Target, glutathione transferase from Acrobeloides nanus: MILGLAGQDDFESAYLDSIADAQKDFYLEVEPYYCACGYGEGDKEKFHKDLFTPAAKRHLPIIEKMLKQSGYGFYAPGGLSWVDFFMAEQTHTFSGFDPETYKQYPEILKHKERVYNLPQLKDYIKSRKQTPT
Starting design, an antibody Fv with chains VH and VL: VH: QVQLQESGPGLVEPSGTLSLTCAVSGGSSSYIKYMTWVRQTPGTGLEWIGEIIGEFLELYNPSLKSRVTISVDKSKNQFSLKLSSVIAADTAAYYCARIYLLYDSFDYWGQGTLVTVSS VL: DIQMTQSPSSLSASVGDRVSITCRASQNINKWLNWYQQKPGKAPKLLINAASNLQSGVPSRVSGSGSGTDFTLTISSLQSEDFATYYCQQGYGTTTTFGQGTKVEIK

Here is the predicted structure of the unmutated complex.
């Protein structure tokens, strides 16, 4: 277990898991919409209206509240952790599918931008683009 | 080193539109996605106008929201401000700045440009 | 909106003096407080982010402290280049606000 990324103890690890589970619950409700956007399967417009929009109105305020409870712009209370990367990746995917819904939750979007622009990650990503793989 | 330079008309008539451009040079081309406008009046200090964060998030000062538009032209590395229906109180020095997302500080600023609203 | 109140509005001091400027937030902003220095005719310059993180090139006589609602910028021994106006800024909310500024003048 990597300290700082996995949580500080068993209690914090369970809390981090609960944050990720909130996002997984949202994903499971909207999986047909995800597949329509990502793979072109099914009726995207119907799934947006019937599944995604109502699920986002229920789930995203709860997820935003979890983020705000930290008070420093990351989900993990003990410092940057794996859950921040997971949540940022989920936000990146779904906000790419429906940016207008996610604009209503600016703290969630700012979190994704923070994670994607961490100085160490940004430098790492630049370094990798300059190498063949 | 990133460099920021504001440009645009220095004089705007009341009820007209204030239009400014911030040219961004040096540094990573991704800097254009994390930019803000701030203005300063004599004696009242600094007032945040709005910002762009990432590909599509636009945030505005509620007191200006109905009159302000901020945009990016990535091909020209330019960050723009439009403020419509201007009044004398909009006379200010206008600055563009880059946002450093940790703690939302503004770590690079342009030199500023004075805009006067006058008949 | 989160209101930021600086104190004092101005102060007079001599080279070598220790000065402190306070900034109070209308609600808890954790450490999301940044300090800027501005000289006449120049853009603001970021001195400190996260309440206490000194920016590169800022002299060690400048320091910041505080968390929550009350923050302090301290210059331990004023130099001639420190006579300027200082602003705090909160980055916590979806809207950013600045303090009204504190002018540090030569006595």
């Amino acid at each position: 277990m990597i300290l700082g990324l996995a949580g500080q103890d068993d209690f914090e690890s369970a809390y981090l898991d609960s944050i990720a589970d909130a996002q997984k619950d949202f994903y499971l409700e909207v999986e047909p919409y995800y597949c329509a956007c990502g793979y072109g399967e099914g009726d995207k417009e119907k799934f947006h209206k019937d599944l995604f929009t109502p699920a986002a109105k229920r789930h995203l305020p709860i997820i935003e509240k979890m983020l705000k409870q930290s008070g420093y712009g990351f989900y993990a209370p003990g410092g940057l952790s794996w859950v921040d990367f997971f949540m940022a990746e989920q936000t990146h995917t779904f906000s790419g599918f429906d940016p207008e819904t996610y604009k209503q939750y600016p703290e969630i979007l700012k979190h994704k931008e923070r994670v994607y622009n961490l100085p160490q990650l940004k430098d790492y990503i630049k370094s990798r683009k300059q190498t063949p793989t | 080193q990133v460099q920021l330079q504001e440009s645009g008309p220095g004089l705007v008539e009341p009820s007209g539109t204030l239009s400014l451009t911030c040219a961004v040079s040096g540094g990573s081309s991704s800097y254009i996605k994390y930019m803000t406008w701030v203005r300063q009046t004599p004696g009242t200090g600094l007032e945040w106008i709005g910002e762009i964060i990432g590909e599509f998030l636009e945030l505005y000062n509620p007191s200006l929201k109905s009159r302000v538009t901020i945009s990016v032209d990535k091909s020209k590395n330019q960050f723009s401000l439009k403020l419509s229906s201007v009044i004398a109180a909009d006379t200010a020095a206008y600055y563009c700045a880059r946002i450093y997302l940790l703690y939302d500080s503004f770590d690079y600023w342009g030199q500023g440009t004075l805009v006067t609203v006058s008949s | 909106d989160i209101q930021m109140t600086q104190s004092p509005s101005s102060l007079s001091a001599s080279v070598g003096d220790r000065v402190s400027i306070t900034c109070r937030a209308s609600q808890n902003i954790n450490k999301w407080l940044n300090w800027y220095q501005q000289k006449p005719g120049k853009a603001p310059k970021l001195l400190i982010n996260a309440a206490s993180n000194l920016q590169s090139g800022v002299p060690s006589r400048v320091s910041g402290s505080g968390s929550g609602t009350d923050f302090t910028l301290t210059i331990s021994s004023l130099q001639s280049e420190d006579f300027a106006t200082y602003y705090c800024q909160q980055g916590y909310g979806t809207t950013t606000t600045f303090g009204q500024g504190t002018k540090v003048e030569i006595k």

Q: Where does the starting design sit on the target?

A: It covers a patch formed mainly by helix residues, among them P99, K103, P106, L109, K110, E113, R114 and N117, with the loop residues G71, Y72 and G73 at one edge. The patch mixes greasy surface with charge: K103, K110 and R114 are positive, E107 and E113 negative. VH supplies most of the contacts. Its Y34 hydrogen-bonds to E113 and N117, E51 and D104 form salt bridges with K110, and F56, L57 and L59 cover the greasy stretch around P99, P106 and L109. VL reaches the loop through N30, W32 and Y92, while its T94 touches P106 and E107. Numbering runs sequentially along each chain, so it differs from the usual antibody schemes.

Q: How should the outcomes be read?

A: Structures and outcomes alike are calculated, not measured, so every effect on binding described here is a computer's prediction. Each mutant is built from the best design so far and replaces it only if it is predicted to be better.

## Mutant 1: VH 34, 100 and 102

Q: What happens when VH takes three substitutions together, Y to F at position 34 in CDR-H1, and Y to V at position 100 and L to I at position 102 in CDR-H3?

A: Predicted affinity falls by a large margin, and the best design so far is unchanged. Originally Y34 hydrogen-bonds to E113 and N117, L102 lies against F74, and Y100 has no steady contact with the target. The model cannot place any of the three new side chains reliably. F lacks the hydroxyl of Y, so a lost hydrogen bond at position 34 may contribute, but the three substitutions cannot be separated here.

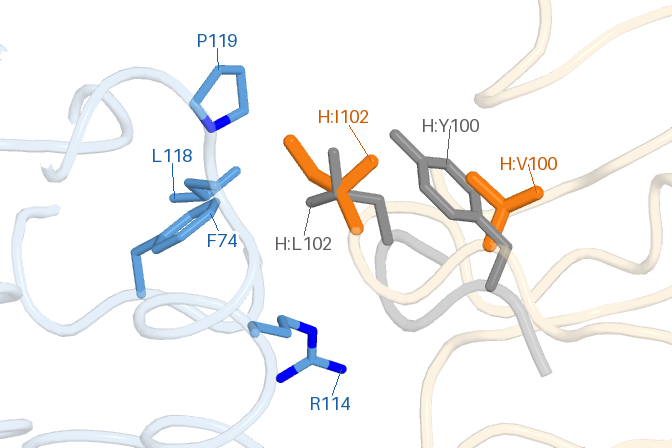
Y to V at position 100 and L to I at position 102 of VH, with the old side chains in gray, the new ones in orange and target residues F74, R114, L118 and P119 in blue. Each close-up shows one of several predicted models, with close polar atoms joined by dashes; some don't hold up in repeat predictions, and the text doesn't count them.

## Mutant 2: VH 31, 57 and 100

Q: What do Y to E at position 31, L to Q at position 57 and Y to M at position 100, all in VH, do together?

A: The trio is strongly disfavored by the calculation, so the best design so far stays in place. Only L57, in CDR-H2, has steady target contacts beforehand, resting on P106 and L109; Y31 and Y100 have none. Afterward, no dependable position emerges for any of the three. Swapping a greasy side chain for polar Q beside P106 and L109 is a plausible part of the problem, though the blame may be shared.

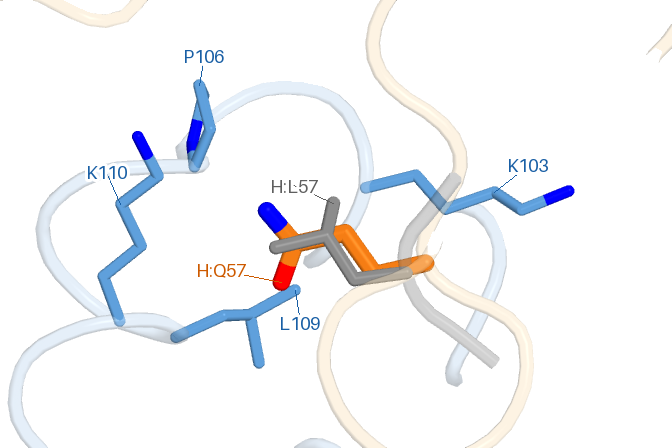
L to Q at position 57 of VH, shown with target residues K103, P106, L109 and K110.

## Mutant 3: VH 53

Q: How does the design fare with a single substitution in CDR-H2, I to G at position 53 of VH?

A: It is computed to be very unfavorable, and the best design so far carries on without it. I53 lies against E113 on the target helix, touching the carbon part of that residue's side chain. G has no side chain to take over this contact, and the model finds no trustworthy placement for the loop residue. The lost bulk probably matters, as may the extra flexibility that G gives a loop.

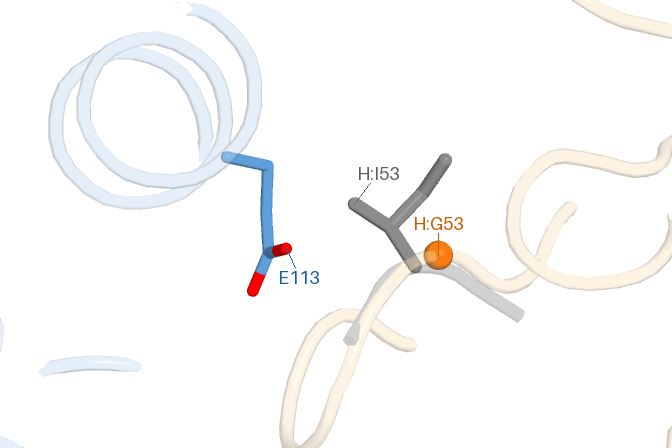
I to G at position 53 of VH, shown with target residue E113.

## Mutant 4: VH 54

Q: And next door, with G to P at position 54 of VH?

A: Predicted affinity drops steeply; the best design so far remains the reference. G54 makes only marginal contact with E113, so little direct contact is at stake. The modelled position of P54 is not reliable enough to describe a new one. A likely reason is that P is rigid where G is flexible, which could disturb the CDR-H2 loop and the neighbors that do touch the target.

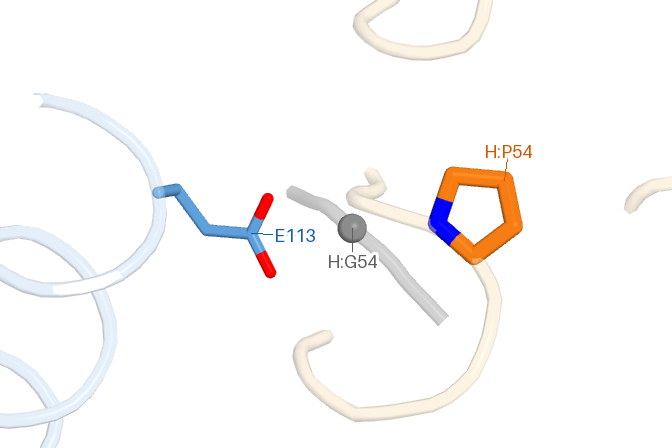
G to P at position 54 of VH, with the mutant laid onto the earlier design's pose beside target residue E113.

## Mutant 5: VL 92 and 93

Q: What changes when CDR-L3 of VL receives Y to N at position 92 and G to S at position 93?

A: Almost nothing: the pair is computed to be about neutral, and the best design so far is kept. Y92 starts out against G71, and N92 loses that contact. Position 93 stays at the fringe of E107 and K110 with either residue. The Y92 contact therefore seems to contribute little here, although a small gain from S93 hiding a small loss cannot be excluded.

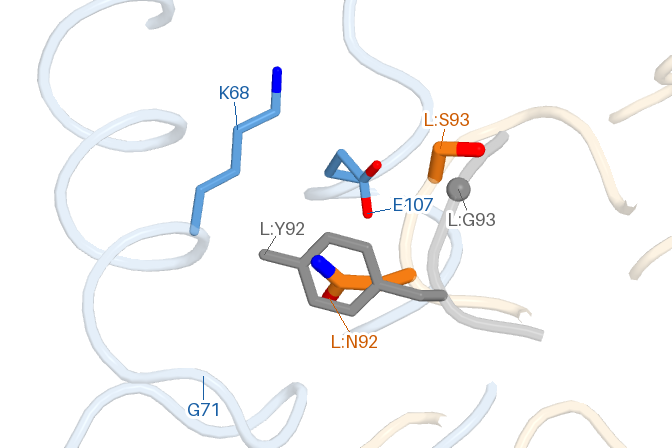
Y to N at position 92 and G to S at position 93 of VL, shown with target residues K68, G71 and E107.

## Mutant 6: VH 102

Q: What does L to I at position 102 of VH do by itself?

A: It is disfavored by the calculation, plainly though not drastically, and the best design so far does not change. L102 sits in CDR-H3 against F74, and I102 has no reliably modelled position. The two residues are equally greasy and the same size, so the difference must lie in shape: I branches closer to the backbone, which may suit this spot less well. Mutant 1, carrying this substitution with two others, fares worse still.

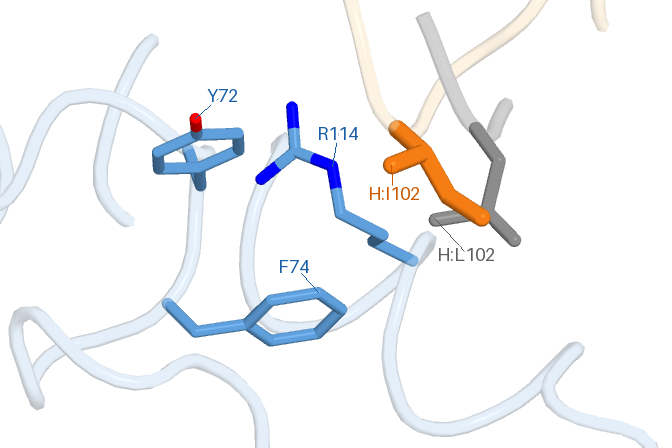
L to I at position 102 of VH, shown with target residues Y72, F74 and R114.

## Mutant 7: VH 28

Q: Does S to V at position 28 of VH, in CDR-H1, make a difference?

A: No real difference is predicted, and the best design so far is retained. S28 has no steady contact with the target, and neither does V28. Exchanging a small polar residue for a greasy one gains nothing where there is no partner surface to cover.

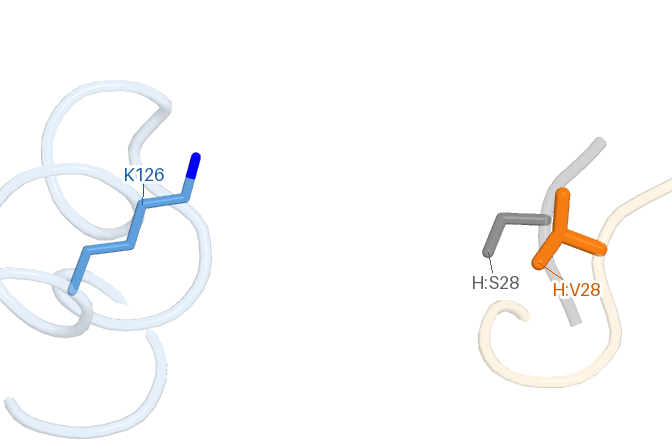
S to V at position 28 of VH, shown with target residue K126.

## Mutant 8: VH 34, 54 and 59

Q: What is the effect of combining Y to L at position 34, G to Y at position 54 and L to M at position 59 in VH?

A: The combination is computed to be far less favorable, leaving the best design so far as it was. Y34 gives up its hydrogen bonds to E113 and N117, since L has no polar group with which to make them. G54 only grazes E113 beforehand, and L59 covers P106. None of the replacements can be placed with confidence. The lost hydrogen bonds offer a reasonable partial explanation, but bulky Y54 could be equally harmful.

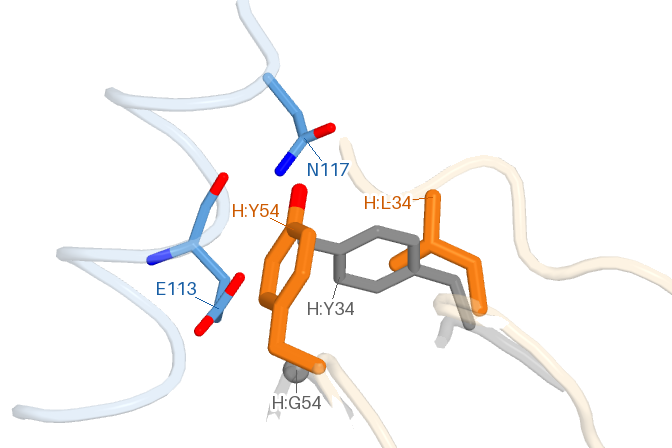
Y to L at position 34 and G to Y at position 54 of VH, with the mutant laid onto the earlier design's pose beside target residues E113 and N117.

## Mutant 9: VL 30

Q: How does N to H at position 30 of VL, in CDR-L1, compare?

A: Predicted affinity rises, and this mutant becomes the best design so far. The contacts do not explain why. N30 hydrogen-bonds to the backbone of G71 and touches that residue; H30 keeps the touch but not the hydrogen bond. Elsewhere, VH L101 loses contact with N117, and VL Y92 and T94 lose theirs with G71 and P106. H is larger and aromatic, which may suit the loop, but that is only a guess.

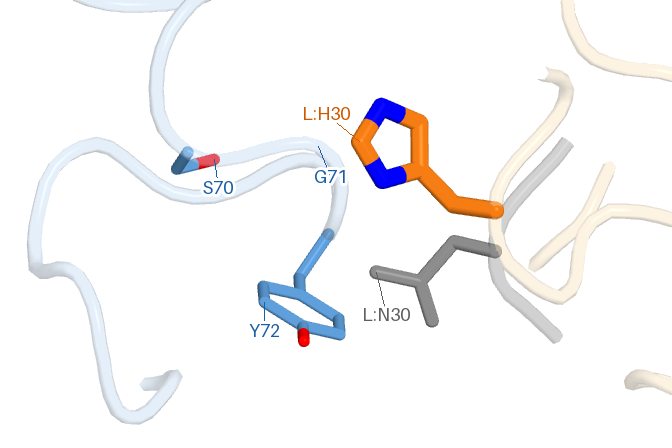
N to H at position 30 of VL, shown with target residues S70, G71 and Y72.

## Mutant 10: VH 56 and 101

Q: With H30 in place, what follows from F to I at position 56 and L to I at position 101, both in VH?

A: The pair is favored by the calculation and is carried forward in the best design so far. I56 keeps F56's contacts with P99, K103 and L109 but leaves S95. I101 still touches E113 and R114 and adds N117, while the backbone hydrogen bond from position 101 to R114 disappears. Nearby, L102 moves from F74 to R114 and L118, and D104 gains a salt bridge with R114. That added pairing of opposite charges may help, but the gain belongs to the two substitutions jointly.

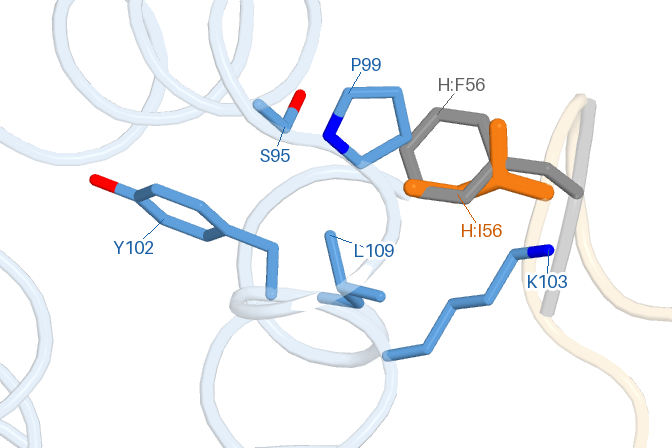
F to I at position 56 of VH, shown with target residues S95, P99, Y102, K103 and L109.

## Mutant 11: VH 53 and 104, VL 94

Q: What do I to V at position 53 and D to E at position 104 in VH do alongside T to I at position 94 in VL?

A: This mutant is computed to be more favorable and becomes the best design so far. V53 retains the contacts with K110 and E113, and I94 still covers P106. E104 keeps both salt bridges, to K110 and R114, and now also lies along K110, while L57 gains contact with K110. E carries the same charge as D on a longer arm, which could explain the extra contact. How much each substitution contributes remains unknown.

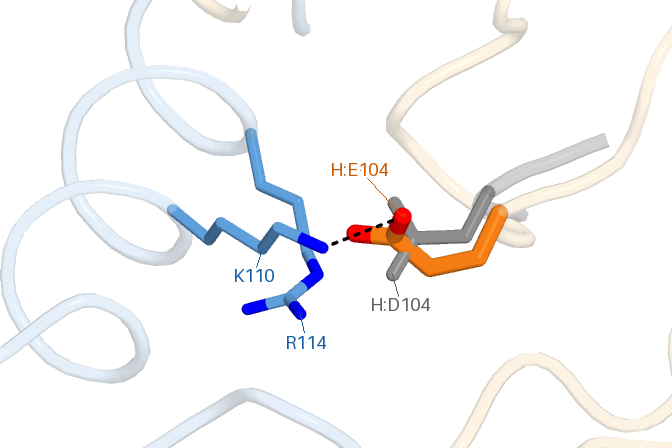
D to E at position 104 of VH, shown with target residues K110 and R114.

## Mutant 12: VL 32

Q: Can F stand in for W at position 32 of VL, in CDR-L1?

A: Not according to the calculation, which finds it unfavorable; the best design so far keeps W32. That W hydrogen-bonds to the backbone of G71 and spreads over Y72, G73 and R114. F32 holds on to Y72 alone. E104 in VH also loses its salt bridge with R114 and its contact along K110. F is aromatic too, but it is smaller and its side chain cannot hydrogen-bond as W's can, which probably accounts for part of the loss.

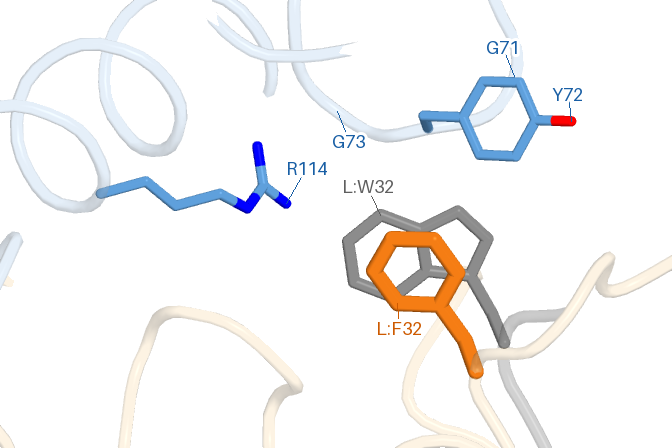
W to F at position 32 of VL, shown with target residues G71, Y72, G73 and R114.

## Mutant 13: VH 31 and 56, VL 94

Q: What if acidic residues come in at three places, Y to D at position 31 and I to E at position 56 in VH, and I to D at position 94 in VL?

A: Predicted affinity falls, and the best design so far stands. E56 gains a hydrogen bond to S95 and a salt bridge with K112, but it gives up P99 and K103 and brings its negative charge close to that of E113. D94 still touches P106, and position 31 has no steady contact before or after. Charge in place of greasy surface at position 56, with repulsion from E113, is a likely factor, though D94 may also contribute.

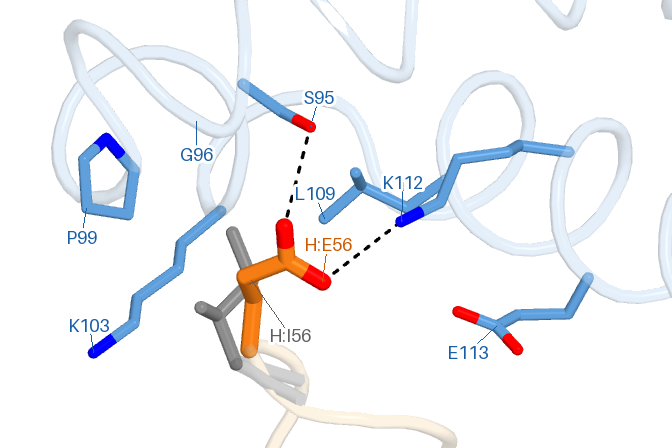
I to E at position 56 of VH, shown with target residues S95, G96, P99, K103, L109, K112 and E113.

## Mutant 14: VH 30

Q: Does S to D at position 30 of VH, in CDR-H1, alter the picture?

A: Hardly: the result is computed to be level with the best design so far, which is kept. S30 has no steady target contact, and D30 merely comes near K126. The charges are opposite, but so slight an approach probably adds little.

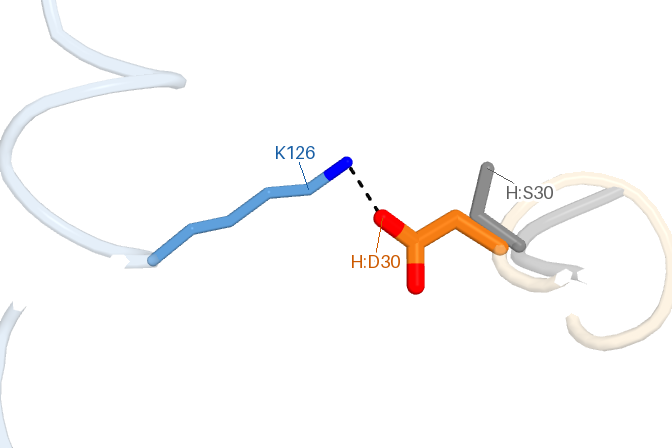
S to D at position 30 of VH, shown with target residue K126.

## Mutant 15: VH 101

Q: How does I to E at position 101 of VH, in CDR-H3, turn out?

A: It is computed to be unfavorable, so I101 stays in the best design so far. I101 touches E113, R114 and N117. E101 keeps only R114, to which its backbone also hydrogen-bonds. Other contacts go too: Y34 with N117, L102 with L118, and E104 along K110. A negative side chain is probably a poor match for a spot beside the equally negative E113.

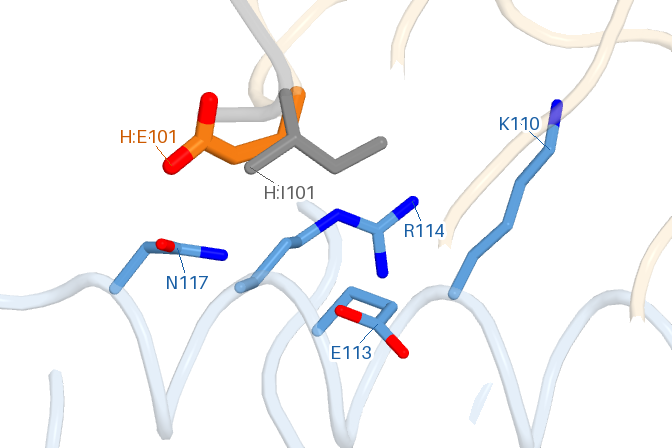
I to E at position 101 of VH, shown with target residues K110, E113, R114 and N117.

## Mutant 16: VH 56

Q: Is V as good as I at position 56 of VH?

A: The calculation disfavors it, and the best design so far is again unchanged. V56 touches the same residues as I56, namely P99, K103 and L109, and the only listed loss is Y34's contact with N117. V is one carbon smaller, so it may fill the space less fully, but the contacts give only a thin explanation.

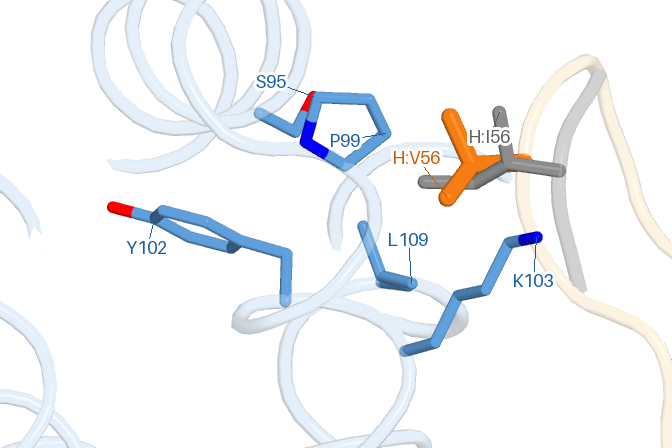
I to V at position 56 of VH, shown with target residues S95, P99, Y102, K103 and L109.

## The final design

Q: Which design comes out on top?

A: It is mutant 11, carrying H30 and I94 in VL and V53, I56, I101 and E104 in VH. It is computed to be far better than the starting design, though its modelled interface earns only moderate confidence.

Final design, VH and VL: VH: QVQLQESGPGLVEPSGTLSLTCAVSGGSSSYIKYMTWVRQTPGTGLEWIGEIVGEILELYNPSLKSRVTISVDKSKNQFSLKLSSVIAADTAAYYCARIYILYESFDYWGQGTLVTVSS VL: DIQMTQSPSSLSASVGDRVSITCRASQNIHKWLNWYQQKPGKAPKLLINAASNLQSGVPSRVSGSGSGTDFTLTISSLQSEDFATYYCQQGYGITTTFGQGTKVEIK

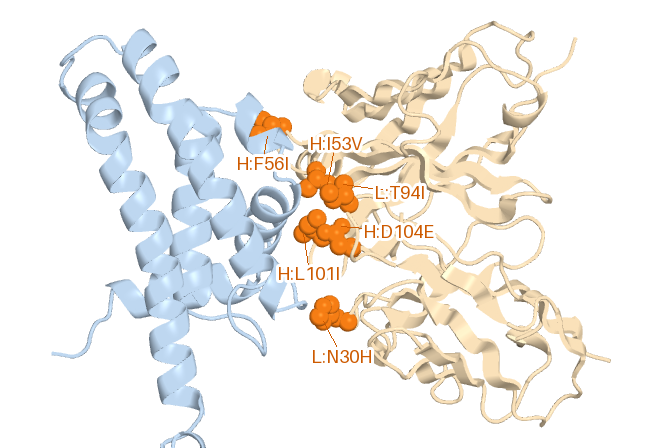
The whole final complex, with the target in pale blue, the binder in pale orange and the side chains that differ from the start as orange spheres.

## What this target wants

Q: Which positions carry the interface, and what does each need?

A: The predictions favor a greasy VH surface over P99, P106 and L109. Position 56 does best with I, as V is predicted to be worse and E fares poorly in a combination. L57 and L59 serve well, and their replacements appear only in losing combinations. At position 53, I and V are both workable, while G is strongly disfavored. In CDR-H3, position 101 wants a greasy residue rather than E, and position 102 prefers L to I.

Polar groups matter where they meet a partner. Keeping Y34 beside E113 and N117 looks prudent, since both mutants that change it do much worse, though always with other substitutions. Acidic residues suit positions 51 and 104, facing K110, with E104 also reaching R114. In VL, W32 is favored over F, and H30 over N for reasons the contacts leave open.

Q: What is best avoided?

A: The predictions advise against P at position 54, and against negative charge near E113, as at position 101 and probably 56. Substitutions at VH positions 28 and 30, which lack steady contacts, are predicted to change little.